# Minibinder variants against a YlxR family protein from Bacillota

Target sequence: MKRNKVPMRRCIGCMQSKPKRDLIRVVATPEGDIALDPGGKMNGRGAYVCPDPACLAKAQKKDAFSRSLNKPISEEEFKAVEAHVLEWLRENDIRTNQ

Starting binder: SDPRELFRILDEIAETYHLLLPGRLSRRYRRRQRELFAEFERLAPEVAEAIARRRGRGRRRRERRVRLAIRYFEYYRDRYERLLRRSRRLRQ

Co-folded model of the target and the binder:
Amino acid sequence: MKRNKVPMRRCIGCMQSKPKRDLIRVVATPEGDIALDPGGKMNGRGAYVCPDPACLAKAQKKDAFSRSLNKPISEEEFKAVEAHVLEWLRENDIRTNQ
Amino acid sequence: SDPRELFRILDEIAETYHLLLPGRLSRRYRRRQRELFAEFERLAPEVAEAIARRRGRGRRRRERRVRLAIRYFEYYRDRYERLLRRSRRLRQ
Repeated sequence: MKRNKVPMRRCIGCMQSKPKRDLIRVVATPEGDIALDPGGKMNGRGAYVCPDPACLAKAQKKDAFSRSLNKPISEEEFKAVEAHVLEWLRENDIRTNQ
Repeated sequence: SDPRELFRILDEIAETYHLLLPGRLSRRYRRRQRELFAEFERLAPEVAEAIARRRGRGRRRRERRVRLAIRYFEYYRDRYERLLRRSRRLRQ
């Protein structure tokens, strides 16, 4: 891989293109559950979002999660996503250069 | 002196927030939420100072984590304030 070609994805909250490593992937699993996929390896429809709470909230308010994941996302499911992001941040860093 | 402690408090802030309902705000959960906010406000500068004093590998990463934790704190505090305002409107 060329050194100056960083994989980029668009945050569905702020709609800005950012390095993939700075975003969290959220997936709708084939079973219909919503889950975080920080490693990018889970099967299913995925969307990328900044781990920033404003971006999470904006994505939900605009129905961006529902559209990107092709799955209705209830307020309870969204609250679970928020909680999982916080838990992941507590135990892990968002991947940037260390 | 670890950003993990700030995120631990944020986990509790988020959990307690979900137990608060518009118009039926429990005094117990409102008190708990305020206590968690105070704990975060007390601890955050201590963590930031500890990171600044300990030069070494990973300092910038830890600083970024503290800034993100503060953004989450402000987010939940704002949501809590909005919830309180909504509750007062329902009461007139």

All structures and changes in binding described here were computed, not measured.

## Helix 3 and the target around P53 and E82

In the R71Q/Y72W variant, the predicted interaction with the target was strengthened. Q71 gave up a salt bridge to the target's D52 and rested against P53. W72 kept the tyrosine's hydrogen bond to the target's P51 backbone and its packing on P53 and L86, lost packing on P51 and L89, and reached D52, L56, E82 and V85. The larger ring plausibly filled this largely nonpolar patch better, although neither mutation was tried alone. This became the working design.

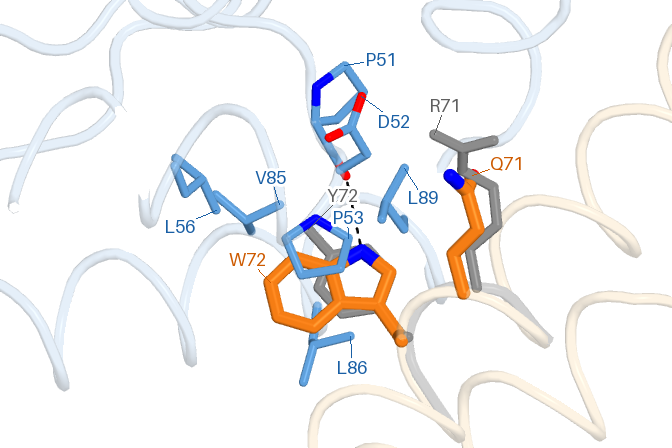
R71Q/Y72W near the target's P51, P53, L56 and L86, with old side chains gray, new ones orange and target residues blue. In every panel, a dashed line is a polar contact in that particular model; the text counts only contacts that most of the models share.

In terms of predicted binding, Y75F made the binder far inferior to the working design. Y75 in helix 3 had packed against the target's P53 and E82 and hydrogen-bonded to E82, whereas F75 touched only P53. Phenylalanine lacks the hydroxyl, so the missing bond to the carboxylate was a likely cause.

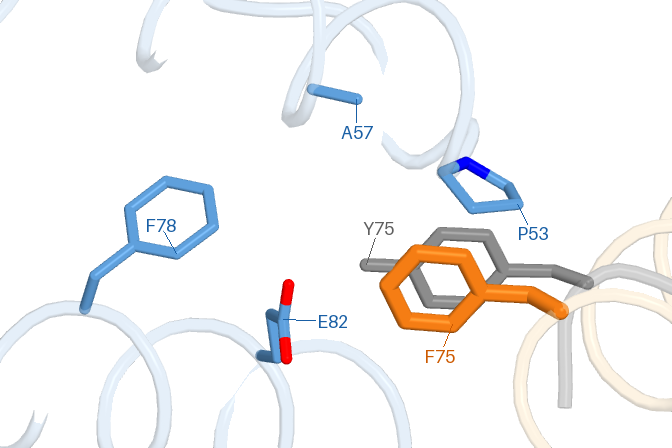
Y75F beside the target's P53, A57, F78 and E82.

Following L21Q/R64Q/Q71F/R79M, computed affinity fell sharply, and the binder could not be placed reliably. Previously, L21 in the loop had touched the target's K79, Q71 had rested on P53, and R64 had made no stable contact. R79 had formed a salt bridge with the target's E82, which methionine cannot do, but any of the four mutations could have contributed.

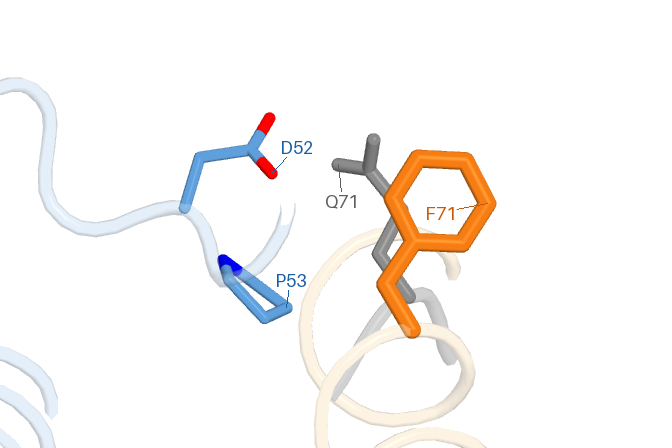
Q71F beside the target's D52 and P53.

In the A14L/Q71R variant, the modelled interaction was roughly preserved. L14 in helix 1 packed against the target's A83 and L86, where alanine had only grazed L86. R71 left P53 and restored the salt bridge to D52, while the binder's Y75 lost its packing on E82. The new contacts brought no clear net benefit, and the working design stayed unchanged.

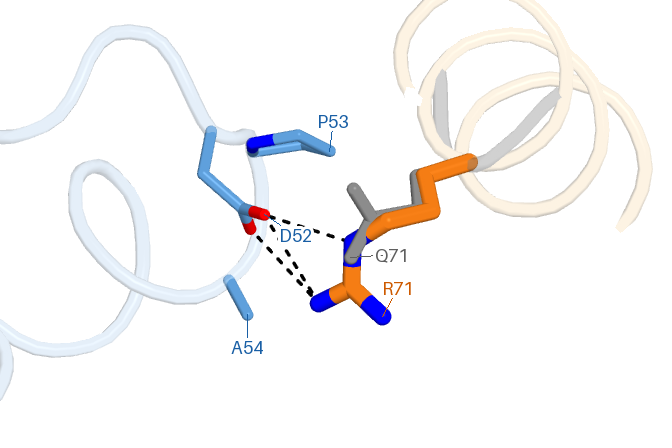
Q71R beside the target's D52, P53 and A54.

D11W/W72Y was predicted to leave the binder far inferior to the working design. W11 in helix 1 lay against the target's L86 and E87, but the aspartate's salt bridge to R90 was gone. Y72 kept the backbone hydrogen bond while losing the target's L56, E82 and V85. Either loss could have been costly.

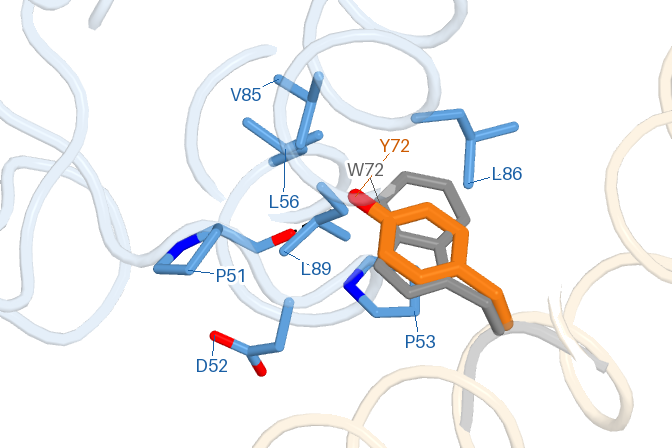
W72Y among the target's P51, P53, L56, V85 and L86.

## Helix 1 and the target around L86 and R90

Computed affinity after F7L/L10E dropped steeply, with no reliable binding arrangement. F7 had covered the target's L86, L89 and R90, and L10 had packed against L86. Shrinking one hydrophobic side chain and putting a charge on its neighbour probably undermined this nonpolar contact.

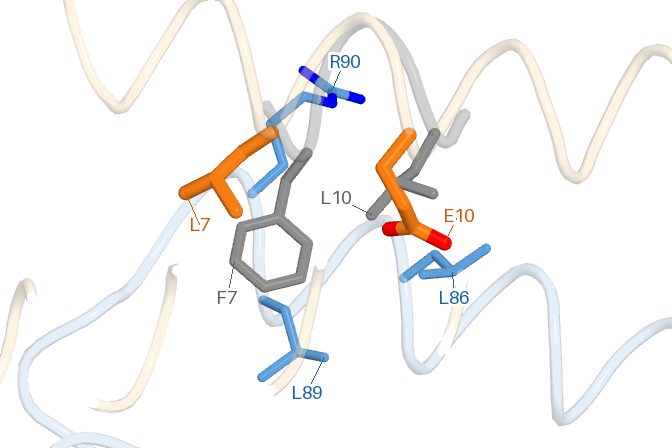
F7L/L10E laid onto the working design's pose, near the target's L86, L89 and R90.

In the R8F/D11L/R62A/R65K variant, the predicted interaction was greatly weakened. F8 packed against the target's R90 and I94, and L11 touched R90 without the aspartate's salt bridge, although the binder's E15 formed one instead. In helix 3, A62 lost a marginal contact with the target's N97, and K65 kept the salt bridge to D93 but not the hydrogen bond to the L89 backbone. The binder's F7, L10 and H18 also lost packing, suggesting that helix 1 sat less well.

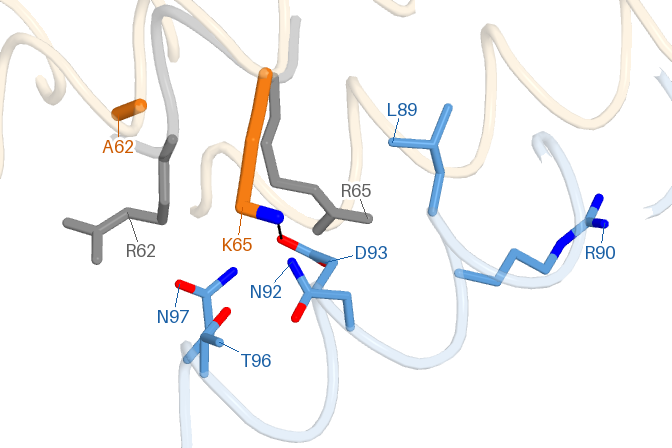
R62A and R65K near the target's L89, R90, D93 and N97.

By the prediction, D11E made the binder superior to the working design. Glutamate kept the salt bridge and packing with the target's R90 and also reached L86 and E87. Its extra methylene apparently added contact surface without sacrificing the charge pair. The mutation was carried forward.

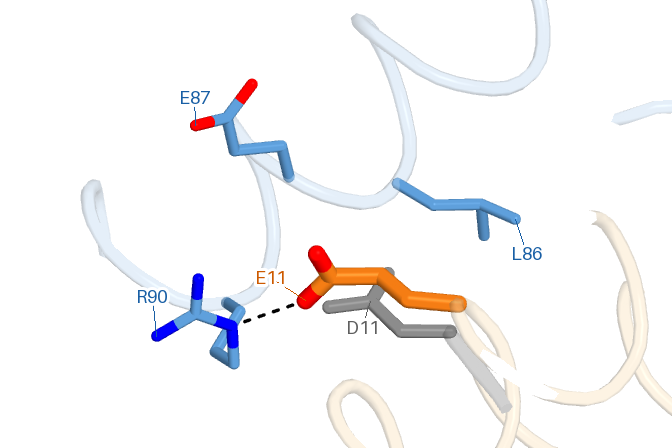
D11E beside the target's L86, E87 and R90.

## Contacts spanning both helices

With L10M/Y76N, modelled affinity decreased sharply and the binder shifted on the target. M10 still packed against the target's L86, as leucine had. The shorter N76 lost the tyrosine's hydrogen bond to the target's E82, and neighbouring Y75 lost its own. This pointed to the hold on E82, though M10 could not be excluded.

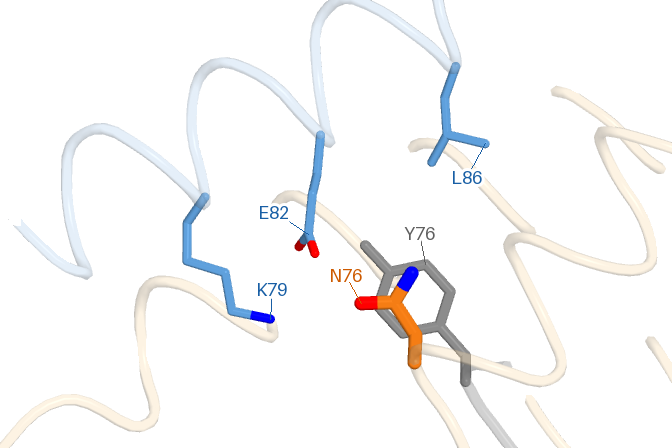
Y76N near the target's K79, E82 and L86.

In the E11Q/R65M variant, the computed interaction was about as strong as before. Q11 replaced the salt bridge to the target's R90 with a hydrogen bond and still touched L86. M65 packed against the target's L89 and D93, giving up the D93 salt bridge and hydrogen bonds to the L89 and R90 backbone. Neither charge therefore seemed essential, but the pair was not kept.

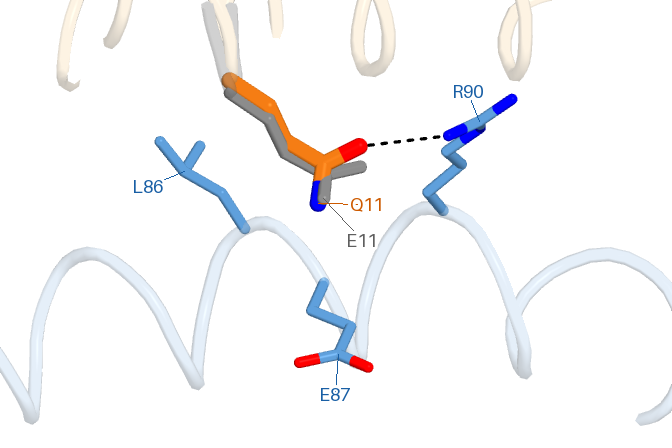
E11Q beside the target's L86, E87 and R90.

For predicted binding, E11L/L68E left the binder far behind the working design. L11 retained only packing on the target's R90. L68 in helix 3 had touched the target's P51, D52 and L89, whereas E68 made no stable contact, perhaps because a carboxylate suited neither the nonpolar residues nor the acidic D52. The binder shifted, and its R4, F7 and L10 lost packing too.

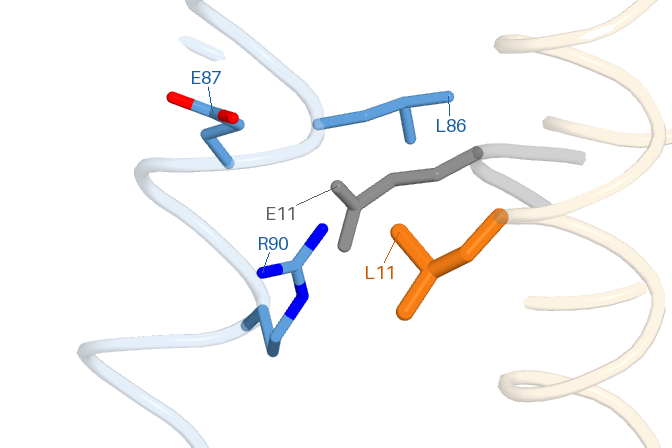
E11L beside the target's L86, E87 and R90.

When Y75F was tried again, now with E11 present, computed affinity decreased, though less severely than before. F75 packed against the target's P53 and A57 but again lost E82. Both results suggested that the ring alone could not make up for the hydroxyl.

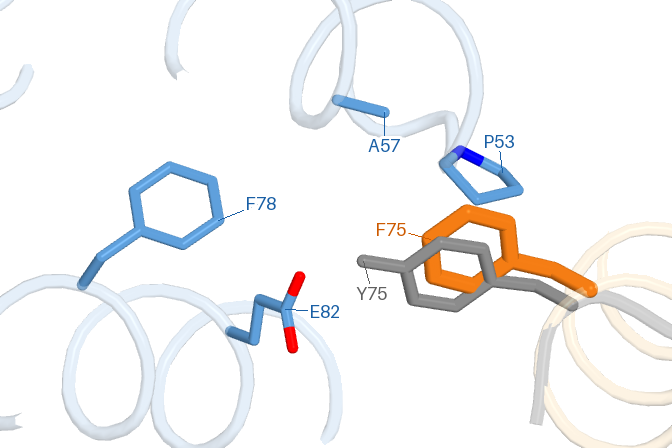
Y75F near the target's P53, A57, F78 and E82.

## The edges and core of the interface

In the R61H variant, the predicted interaction was essentially preserved. R61 in helix 3 had only brushed the target's I94, R95 and Q98, while H61 hydrogen-bonded to D93. A bond at this edge, probably exposed to water, seemed to add little, and the mutation was not adopted.

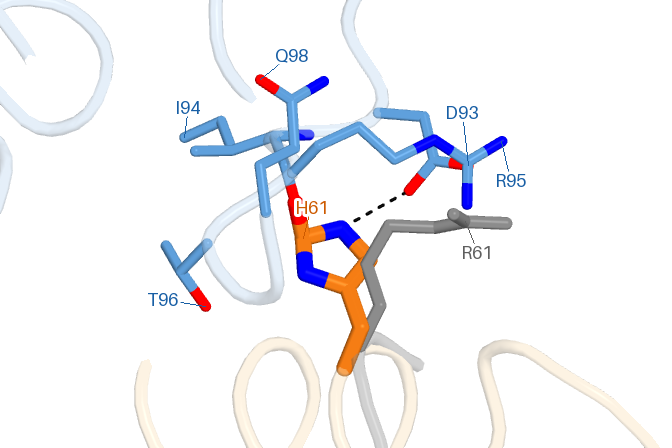
R61H near the target's D93, I94, R95 and Q98.

R4K/E11V/L21Y/R61K was expected to make the binder far inferior to the working design. K4 lost the arginine's packing on the target's R90 and only grazed D93. V11 kept L86 but lost E87 and R90. Y21 remained marginal, near the target's E75 and K79, and K61 had no stable partner. The loss of two contacts with R90 offered the most plausible explanation.

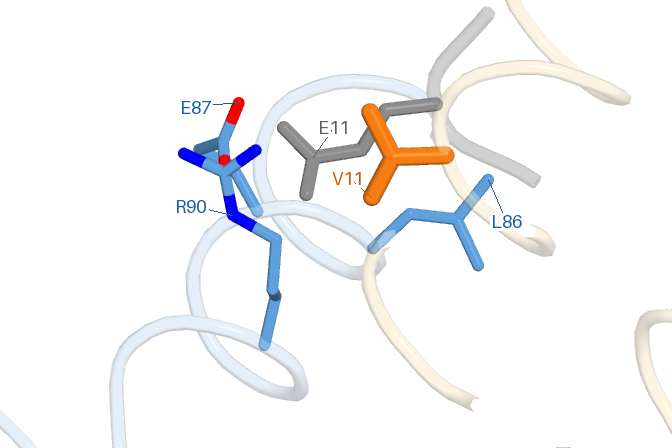
E11V beside the target's L86, E87 and R90.

Following R4H/L10F/E11V/L68Q, predicted affinity fell steeply and no dependable complex emerged. The mutations replaced two binder residues that had held the target's R90 (R4 and E11), one on L86 (L10) and one on P51, D52 and L89 (L68). Their separate effects could not be resolved.

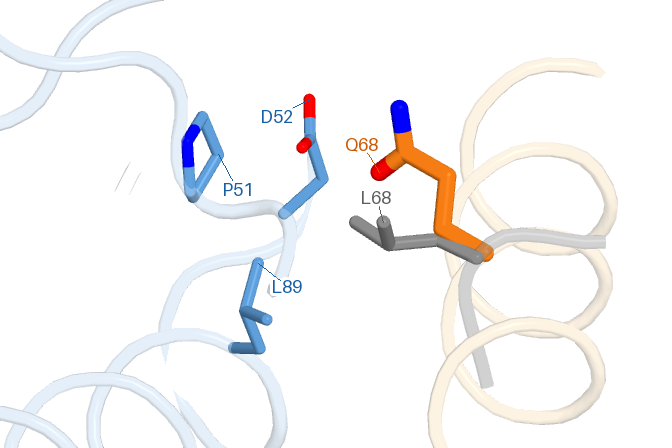
L68Q laid onto the working design's pose, near the target's P51, D52 and L89.

In the F7L/A14G/Y75F/Y76H variant, the modelled interaction was greatly weakened, and the binder's placement was uncertain. Both tyrosines that had hydrogen-bonded to the target's E82 were replaced, as was the ring covering L89 and R90. A14 had only grazed the target's L86, but glycine may have destabilized helix 1. Of these mutations, only Y75F had been predicted to weaken binding by itself.

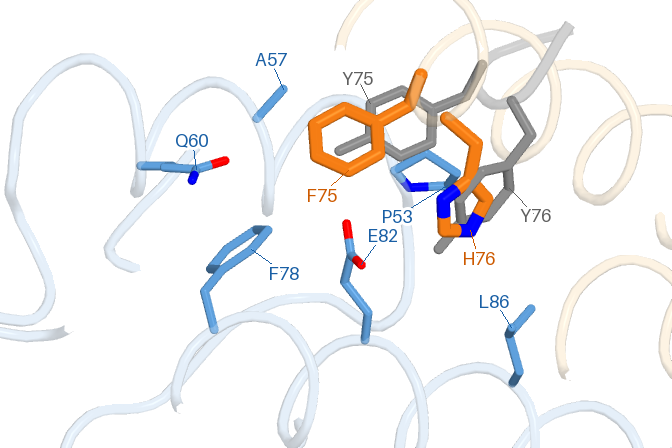
Y75F and Y76H near the target's P53, A57, E82 and L86.

In predicted binding, P3V/L21E/R65M/Q71R made the binder superior to the working design. Neither V3 nor the proline it replaced had a stable target contact, and E21 lost a marginal one with K79. M65 traded the arginine's polar bonds for packing on the target's L89, and R71 left P53 to regain the D52 salt bridge. R65M and Q71R had each appeared in a variant with little net effect, so the contacts did not clearly explain the gain. All four mutations were carried forward.

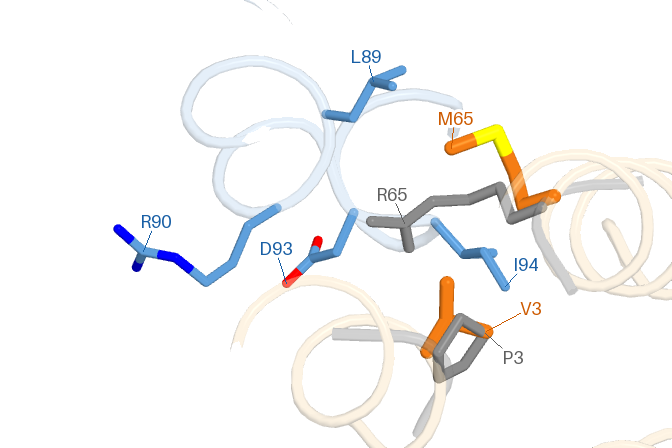
R65M and P3V, shown with the target's L89, R90, D93 and I94.

Computed affinity after R4D/W72D decreased drastically, with no reliable placement. R4 had packed against the target's R90 and D93, despite sharing R90's charge. W72 had spanned the target's P53, L56, V85, L86 and L89. A small, charged aspartate would probably leave that patch uncovered and be repelled by nearby D52 and E82, although R4D may also have contributed.

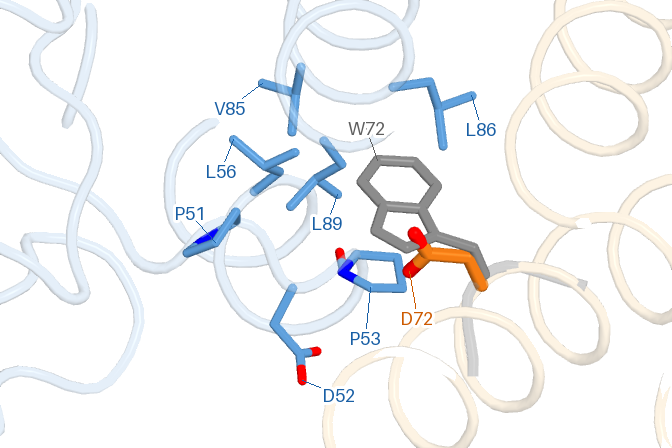
W72D laid onto the working design's pose, among the target's P53, L56, V85 and L86.

## The resulting complex

The best design was the P3V/L21E/R65M/Q71R variant. Relative to the start it carried P3V/D11E/L21E/R65M/Y72W, with position 71 back to arginine. It was predicted to bind far better than the starting binder, through a confidently modelled interface.

Final binder: SDVRELFRILEEIAETYHLLEPGRLSRRYRRRQRELFAEFERLAPEVAEAIARRRGRGRRRRERMVRLAIRWFEYYRDRYERLLRRSRRLRQ

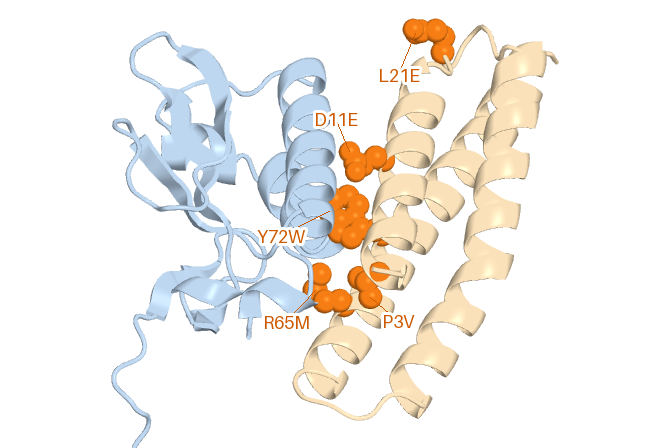
The whole final complex, with the target pale blue, the binder pale orange and side chains that differ from the start as orange spheres.

## What the target wants from a binder

The predictions favored a large aromatic side chain at binder position 72, with tryptophan covering the target's P53, L56, V85, L86 and L89 and hydrogen-bonding to the P51 backbone. Hydrophobic F7, L10 and L68 extended the cover over L86 and L89. Variants that put an acid at 10, 68 or 72 all fared far worse, though each carried another mutation.

The target's E82 appeared to need polar partners: hydrogen bonds from Y75 and Y76 and a salt bridge from R79. The case for keeping the Y75 hydroxyl was the most direct. At position 11, facing the target's R90, the predictions preferred glutamate to aspartate and tolerated glutamine alongside R65M. Leucine, valine and tryptophan there appeared only in much weaker combinations, which argued for avoiding them.

Other positions looked more permissive, accepting arginine or histidine at 61, arginine or methionine at 65, and arginine or glutamine at 71. The predictions favored varying these while keeping the nonpolar core and the polar contacts to E82 and R90 intact.